Designing a minibinder for a Roadblock/LC7 family protein

The target is a Roadblock/LC7 family protein from the TACK group, possibly a single domain of it: MEPSGEFESLINDVKNSLGDSLISMKIFTSDGIILYSDSKQSPGEDFLVASFSAMAEISKSISAHLSLKEPSILLLEEGHFILIRRVIRDVILMVNVKGSYEDHLEAIAGILRRLSEFFH

The starting design is a minibinder of 64 residues: MLSHEELIGDLRRLLEIAQGMNPDASPRVQRRFRRLEREIDRAEDDPDAKPEIEEIYHGILAAV

This is the structural model for those sequences.
């Protein structure tokens, strides 16, 4: 399903869209399977991925009940932000980015669109 | 498709996950989590508190 050349090219495009602002990126499924990670897997990383996967599933359920769009989870820190967002179906993107979310809105929208098209 | 009981339970689980991800949370963040817990408790007693539940939900997501 995921020829390594096409997926690798997509990952490179995403990284280039954020450039030096990109601190880290993960793509995983809602049941916690890591599809891409730019860091070595560790117990702390597994806990974080599992936690965000659970949050994404619970948020889908609550949003559906309240008739709201499914949210992006946005962690605002000093000097950077972490975005966790369902791309399509069970695929979730997590990016850690230098600077403010507002400065990267267009790049993030493009990234989500490209990932959605790839996993369509 | 959630019952009110299920919705409140999901909000509590969401808050618990958010708290577990922030073990070193500052006193300000800890106060925010306690406030959200109280708001959930109040909403549990009122099945018609949909706008309050929406505020709690967004508040939890913003606190992570």
């Amino acid at each position: 399903m995921e020829p390594s050349g096409e997926f690798e090219s997509l990952i490179n495009d995403v990284k280039n869209s954020l450039g030096d602002s990109l601190i880290s990126m993960k793509i995983f499924t809602s049941d916690g399977i890591i599809l891409y990670s730019d860091s070595k897997q560790s117990p702390g990383e597994d806990f974080l991925v599992a936690s965000f996967s659970a949050m994404a599933e619970i948020s889908k359920s609550i949003s559906a009940h309240l008739s709201l769009k499914e949210p992006s989870i946005l962690l605002l820190e000093e000097g950077h932000f972490i975005l966790i967002r369902r791309v399509i179906r069970d695929v979730i993107l997590m990016v850690n980015v230098k600077g403010s979310y507002e400065d990267h809105l267009e790049a993030i929208a493009g990234i989500l669109r490209r990932l959605s098209e790839f996993f369509h | 498709m959630l019952s009110h009981e299920e919705l409140i339970g999901d909000l509590r689980r969401l808050l618990e996950i958010a708290q577990g991800m922030n073990p070193d949370a500052s006193p300000r963040v800890q106060r925010r989590f306690r406030r959200l817990e109280r708001e959930i408790d109040r909403a549990e007693d009122d099945p018609d508190a949909k706008p309050e539940i929406e505020e709690i939900y967004h508040g939890i997501l913003a606190a992570v």

Let's begin with the site. A target helix presents F52, M55, I58, I62, H65 and L66, with serines in between. Beside it lie the target's loop residues L68 and P71 and a strand that includes I73 to L76. The binder lays helix 1 along the target helix, while helix 3 reaches toward the loop and strand.

All structures and binding effects here come from computation, not experiment. Each variant is made from the best design so far, which we call the baseline.

1. We start with E54K, Y57F and V64P together. Binder E54 touches target L68, and binder V64 touches target L75. Binder Y57 sits among target S59, I62, L68 and P71, hydrogen-bonding to S63 and the S59 backbone. The combination is predicted to be severely damaging. No reliable bound arrangement emerges, and we cannot assign blame to any one replacement.

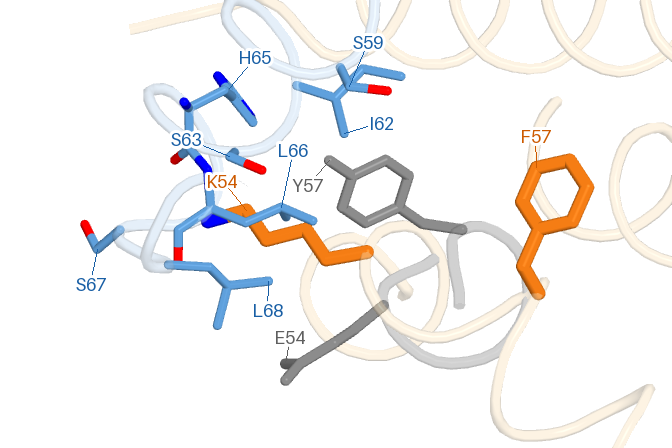
Binder Y57F and E54K are overlaid on the earlier pose, with old side chains gray, new ones orange and target residues, including S59, I62, S63 and L68, blue. In every panel, a dashed line is a polar contact in that particular model; the text goes by what most predictions agree on, which may be fewer bonds.

2. Next, Y57E puts a carboxylate in place of the binder ring that lies against target I62, L68 and P71. Predicted affinity decreases sharply. The binder can no longer be placed with confidence, probably because glutamate gives up the ring's broad surface and brings a charge into a largely nonpolar pocket.

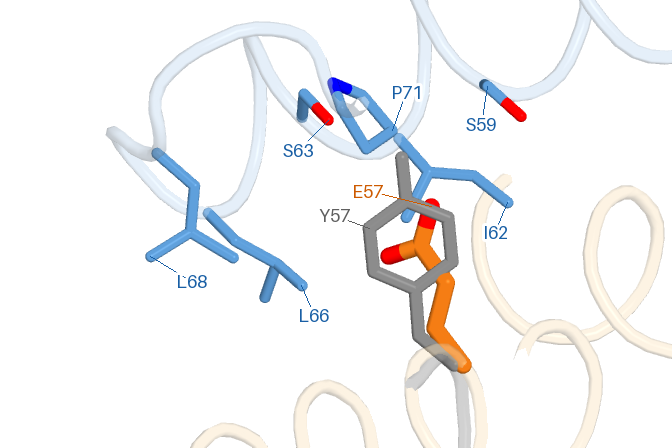
Binder Y57E is overlaid on the earlier pose among target S59, I62, L68 and P71.

3. Y57F alone removes just the hydroxyl through which the binder's tyrosine bonds to target S63 and the S59 backbone. This is computed to be favorable, and the variant becomes the baseline. The ring still meets target S59, I62 and P71. Elsewhere, binder D10 gains a hydrogen bond to target S61, and binder V64 reaches target F52. Perhaps the hydroxyl's bonds do not repay the cost of taking it out of water.

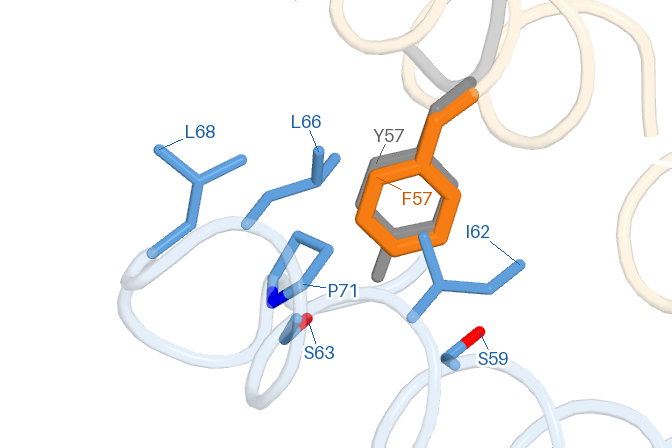
Binder Y57F is shown with target S59, I62, S63 and P71.

4. With F57P, proline replaces the binder ring resting on target S59, I62 and P71. The result is computed to be highly unfavorable, with no dependable complex. Proline likely leaves the pocket underfilled and, lacking a backbone NH, disturbs helix 3.

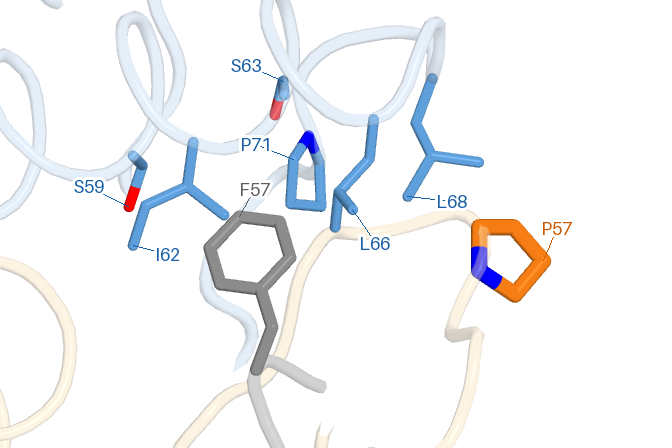
Binder F57P is superimposed on the earlier pose near target S59, I62 and P71.

5. E54D keeps the charge but shortens the binder side chain that leans on target L68. Predicted affinity decreases greatly, and the binding mode becomes uncertain. Aspartate's shorter reach and weaker preference for helices may both contribute.

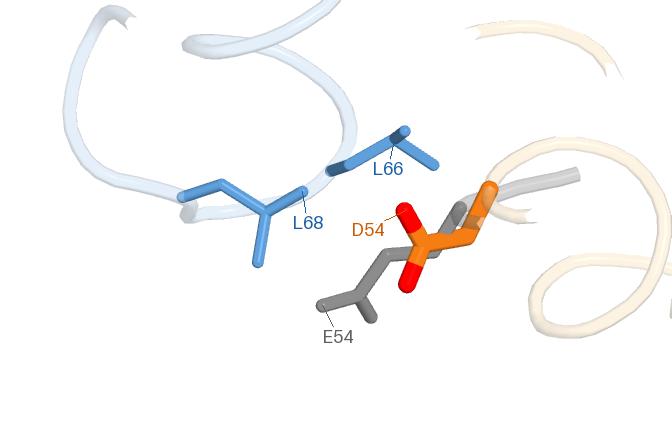
Binder E54D appears beside target L66 and L68.

6. Now take K50I, I53F and L61K, all in helix 3. Binder K50 and I53 contact target L66, while binder L61 covers target P71 and I73. Together the replacements are predicted to be very damaging, leaving no trustworthy pose. Lysine on a nonpolar patch is one suspect and a crowded phenylalanine another, but this variant cannot separate them.

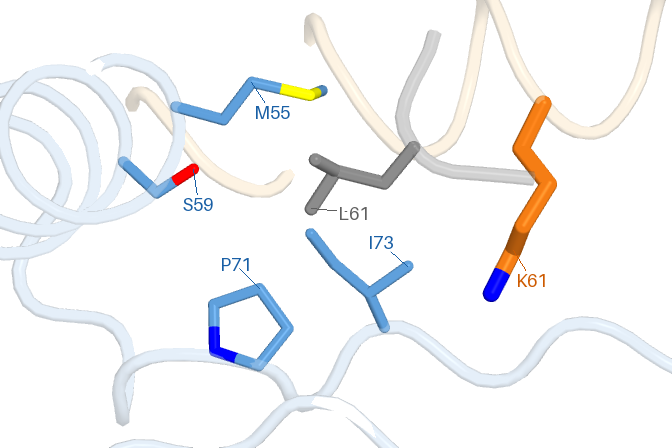
Binder L61K is laid onto the earlier pose near target M55, P71 and I73.

7. Over in helix 1, L7V trims a binder leucine that spans target I62 and H65. Predicted affinity decreases, so leucine stays. Valine keeps target H65 but loses I62, and binder L2 picks up target S61. Leucine's extra reach seems useful here.

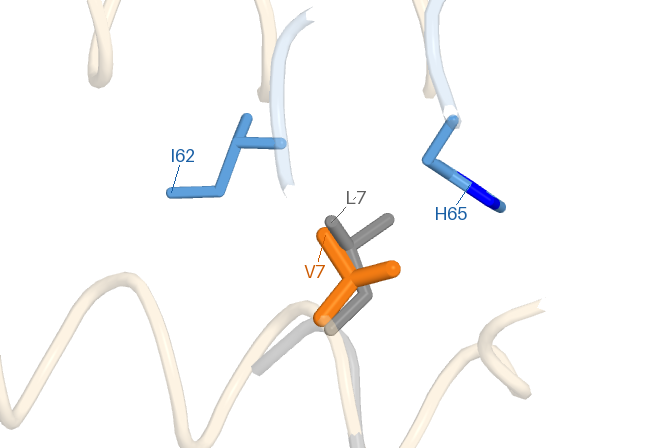
Binder L7V is shown with target I62 and H65.

8. Binder I17 lies across target S51, A54 and M55, and I17N turns it into a polar amide. The replacement is computed to be strongly unfavorable. No convincing complex results, plausibly because alanine and methionine side chains offer an amide little in exchange for the water it sheds.

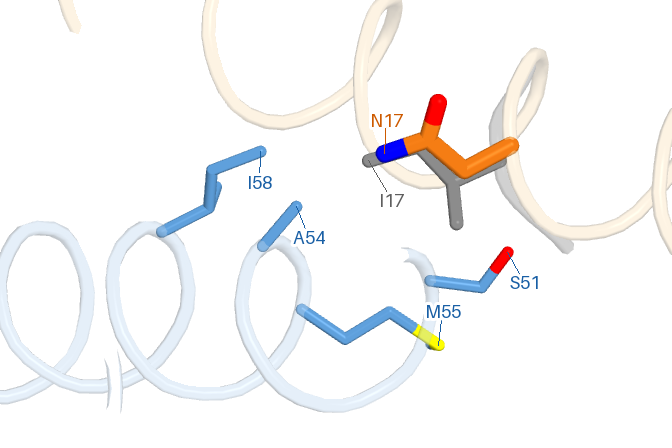
Binder I17N is overlaid on the earlier pose beside target S51, A54 and M55.

9. M21R introduces a positive charge where the binder's methionine meets target S51 and F52. We see a large decrease in predicted affinity, and the binder's placement is unresolved. Partly burying a charged group at this spot is probably costly.

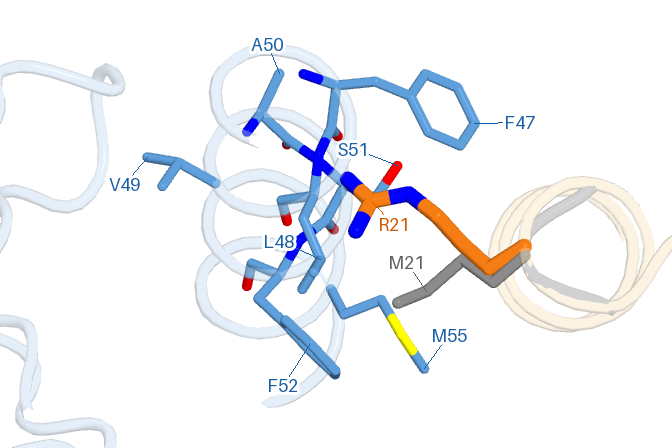
Binder M21R is superimposed on the earlier pose near target L48, S51 and F52.

10. Binder D10 touches target I58 and I62 and hydrogen-bonds to target S61. Making it nonpolar with D10L is predicted to be severely damaging. There is no reliable pose to inspect, though losing the hydrogen bond may matter in this baseline.

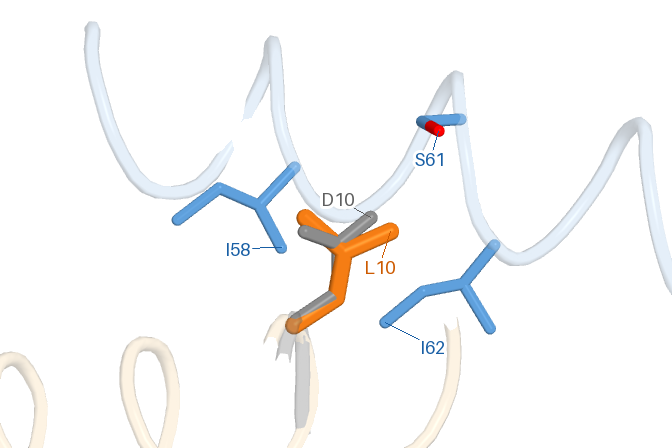
Binder D10L is laid onto the earlier pose beside target I58, S61 and I62.

11. E54K, now by itself, reverses the charge of the binder residue next to target L68. It is computed to be unfavorable. Lysine still touches that leucine, so the contacts do not explain the decline. The loss is smaller than with aspartate, which suggests that length or helix preference counts here.

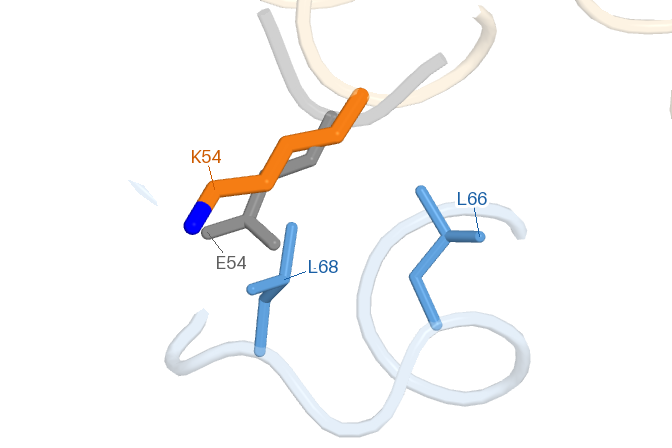
Binder E54K appears next to target L66 and L68.

12. D10Y puts a large ring in place of the binder aspartate that contacts target I58, S61 and I62. Predicted affinity decreases steeply, and no clear binding mode remains. Tyrosine may be too bulky, or unable to reproduce aspartate's hydrogen bond.

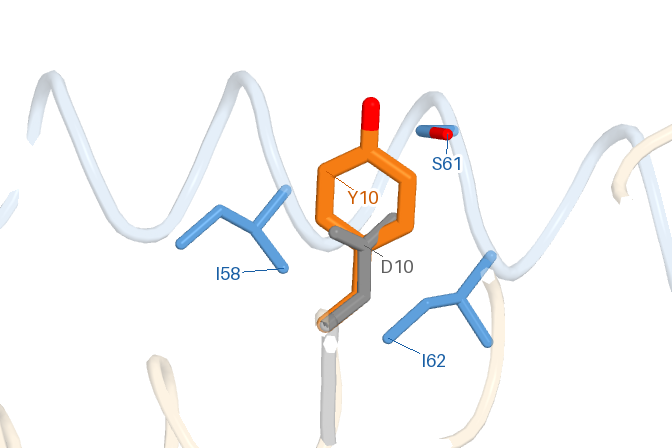
Binder D10Y is overlaid on the earlier pose near target I58, S61 and I62.

13. We return to the binder methionine on target S51 and F52 with M21L. This is predicted to be advantageous, and L21 joins F57 in the baseline. Leucine touches the same partners, so the contacts alone give no explanation. It may supply similar nonpolar surface with less flexibility to lose on binding.

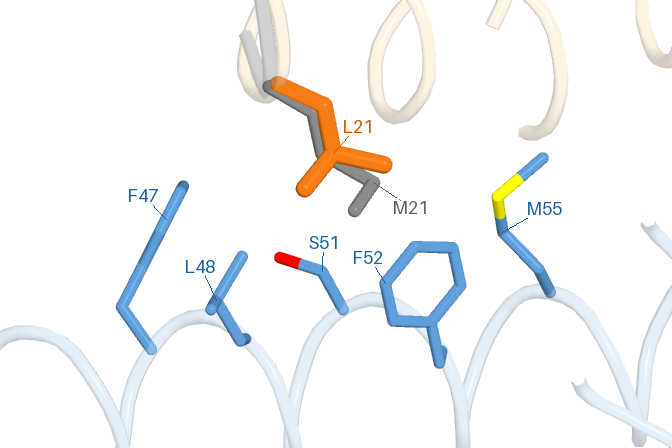
Binder M21L is shown among target L48, S51, F52 and M55.

14. On this baseline, D10L again replaces the binder aspartate that lies on target I58 and I62 and bonds to S61. It is computed to be highly unfavorable, without a credible complex. Leucine at binder position 21 is apparently not enough to make the aspartate dispensable.

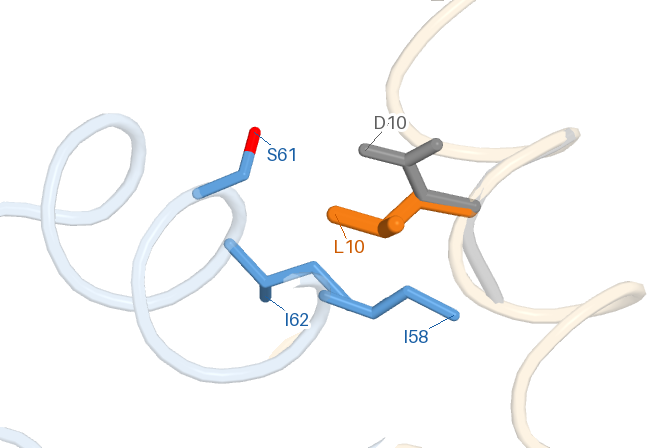
Binder D10L is superimposed on the earlier pose by target I58, S61 and I62.

15. L2F, I17T and F57Y come together. Binder L2 touches target H65 and makes a backbone hydrogen bond to it. Binder I17 covers target S51, A54 and M55, and binder F57 meets target S59, I62, L68 and P71. Predicted affinity decreases greatly. Tyrosine restores its hydrogen bonds, but binder F2 loses the bond to target H65, binder T17 loses target A54, and binder D10 slips off target I58. Several losses may be adding up.

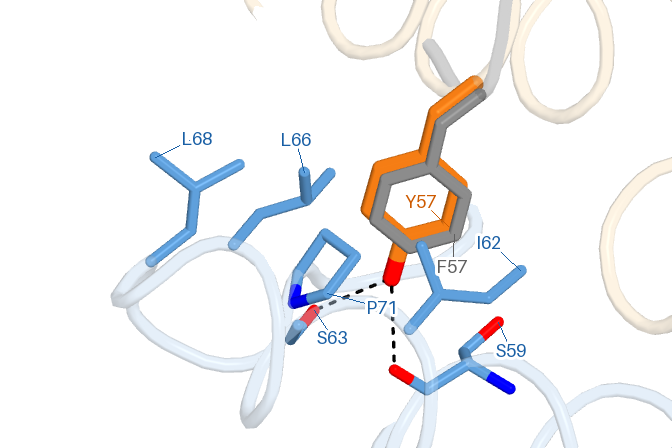
Binder F57Y appears among target S59, I62, S63, L68 and P71.

16. Now consider D10L, A18N and L61V. Binder D10 contacts target I58, S61 and I62, binder A18 has no consistent partner, and binder L61 rests on target P71 and I73. Predicted affinity increases, and all three enter the baseline. Binder L10 keeps target I58 and I62 without the S61 bond, and binder N18 reaches target M55. Binder V61 retains leucine's partners and adds a backbone-to-backbone hydrogen bond with target L74. Elsewhere, binder R13 gains target I58 and binder L21 gains target L75, while binder L2 loses its bond to target H65 and binder V64 leaves target F52 and M55. Since D10L alone is very damaging on the same baseline, one or both companions must change its setting or offset its cost, perhaps by seating the binder against the strand.

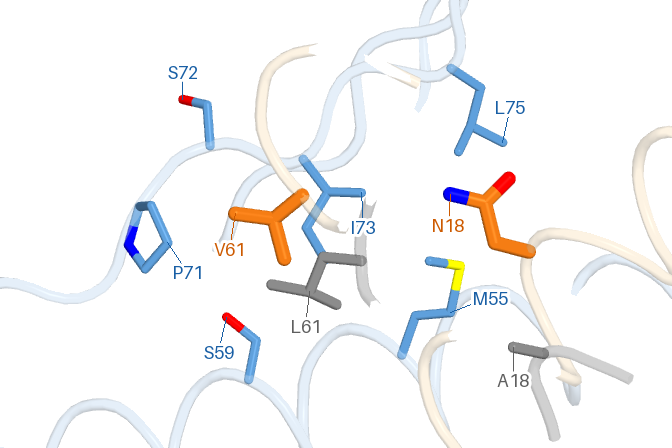
Binder L61V and A18N are shown with target M55, P71, I73 and L75.

17. A63I enlarges a residue in the binder's tail that only grazes target L76. It is predicted to be tolerated, with essentially no change, and the baseline keeps alanine. Isoleucine merely brushes target L74 and L76, so the position probably lies too far out to contribute.

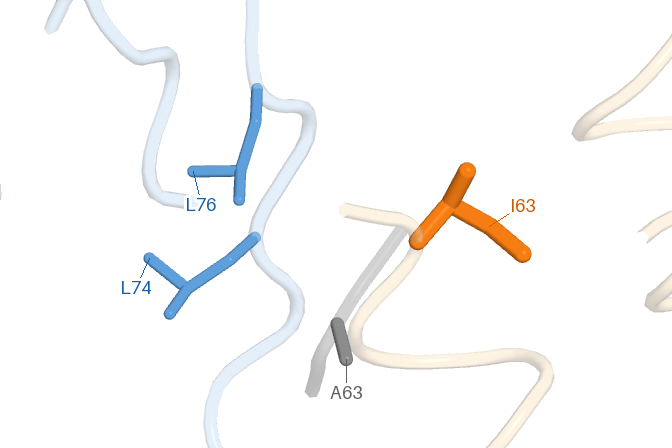
Binder A63I appears near target L74 and L76.

The best design overall is variant 16. It carries D10L, A18N, M21L, Y57F and L61V, has a confidently modelled interface, and is predicted to be far more favorable than the start.

Its sequence is: MLSHEELIGLLRRLLEINQGLNPDASPRVQRRFRRLEREIDRAEDDPDAKPEIEEIFHGIVAAV

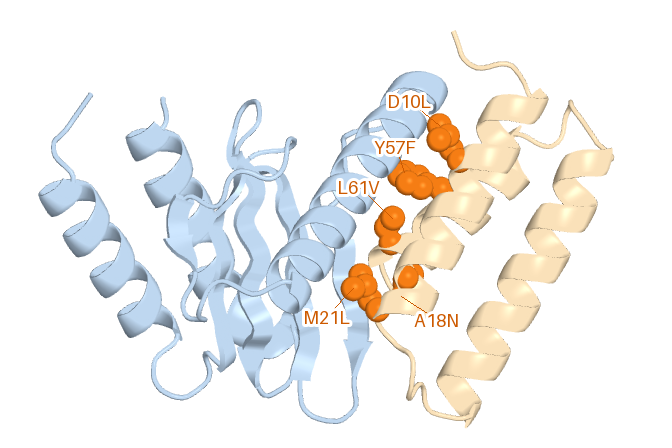
The whole final complex shows the target in pale blue and the binder in pale orange, with side chains that differ from the start as orange spheres.

So what does this target want? The predictions favor a mostly nonpolar face spread over two helices. In binder helix 1, leucines 7, 11 and 14 and I17 follow the target helix across I62, I58 and M55, although positions 11 and 14 are never varied. Against target F52, binder position 21 does best with leucine. In helix 3, position 57 calls for an aromatic ring, preferably phenylalanine, and position 54 favors glutamate beside target L68.

Binder L10, N18 and V61 are favored as a set, in a complex that adds a backbone bond to target L74. Without those companions, the predictions prefer aspartate at position 10, bonded to target S61.

On the binder, they argue against glutamate or proline at 57, arginine at 21, asparagine at 17, and shorter side chains at 7 and 54. Extra bulk at 63 brings no predicted gain. Nor is a hydrogen bond automatically a benefit: at position 57, the ring is predicted to do better without its hydroxyl.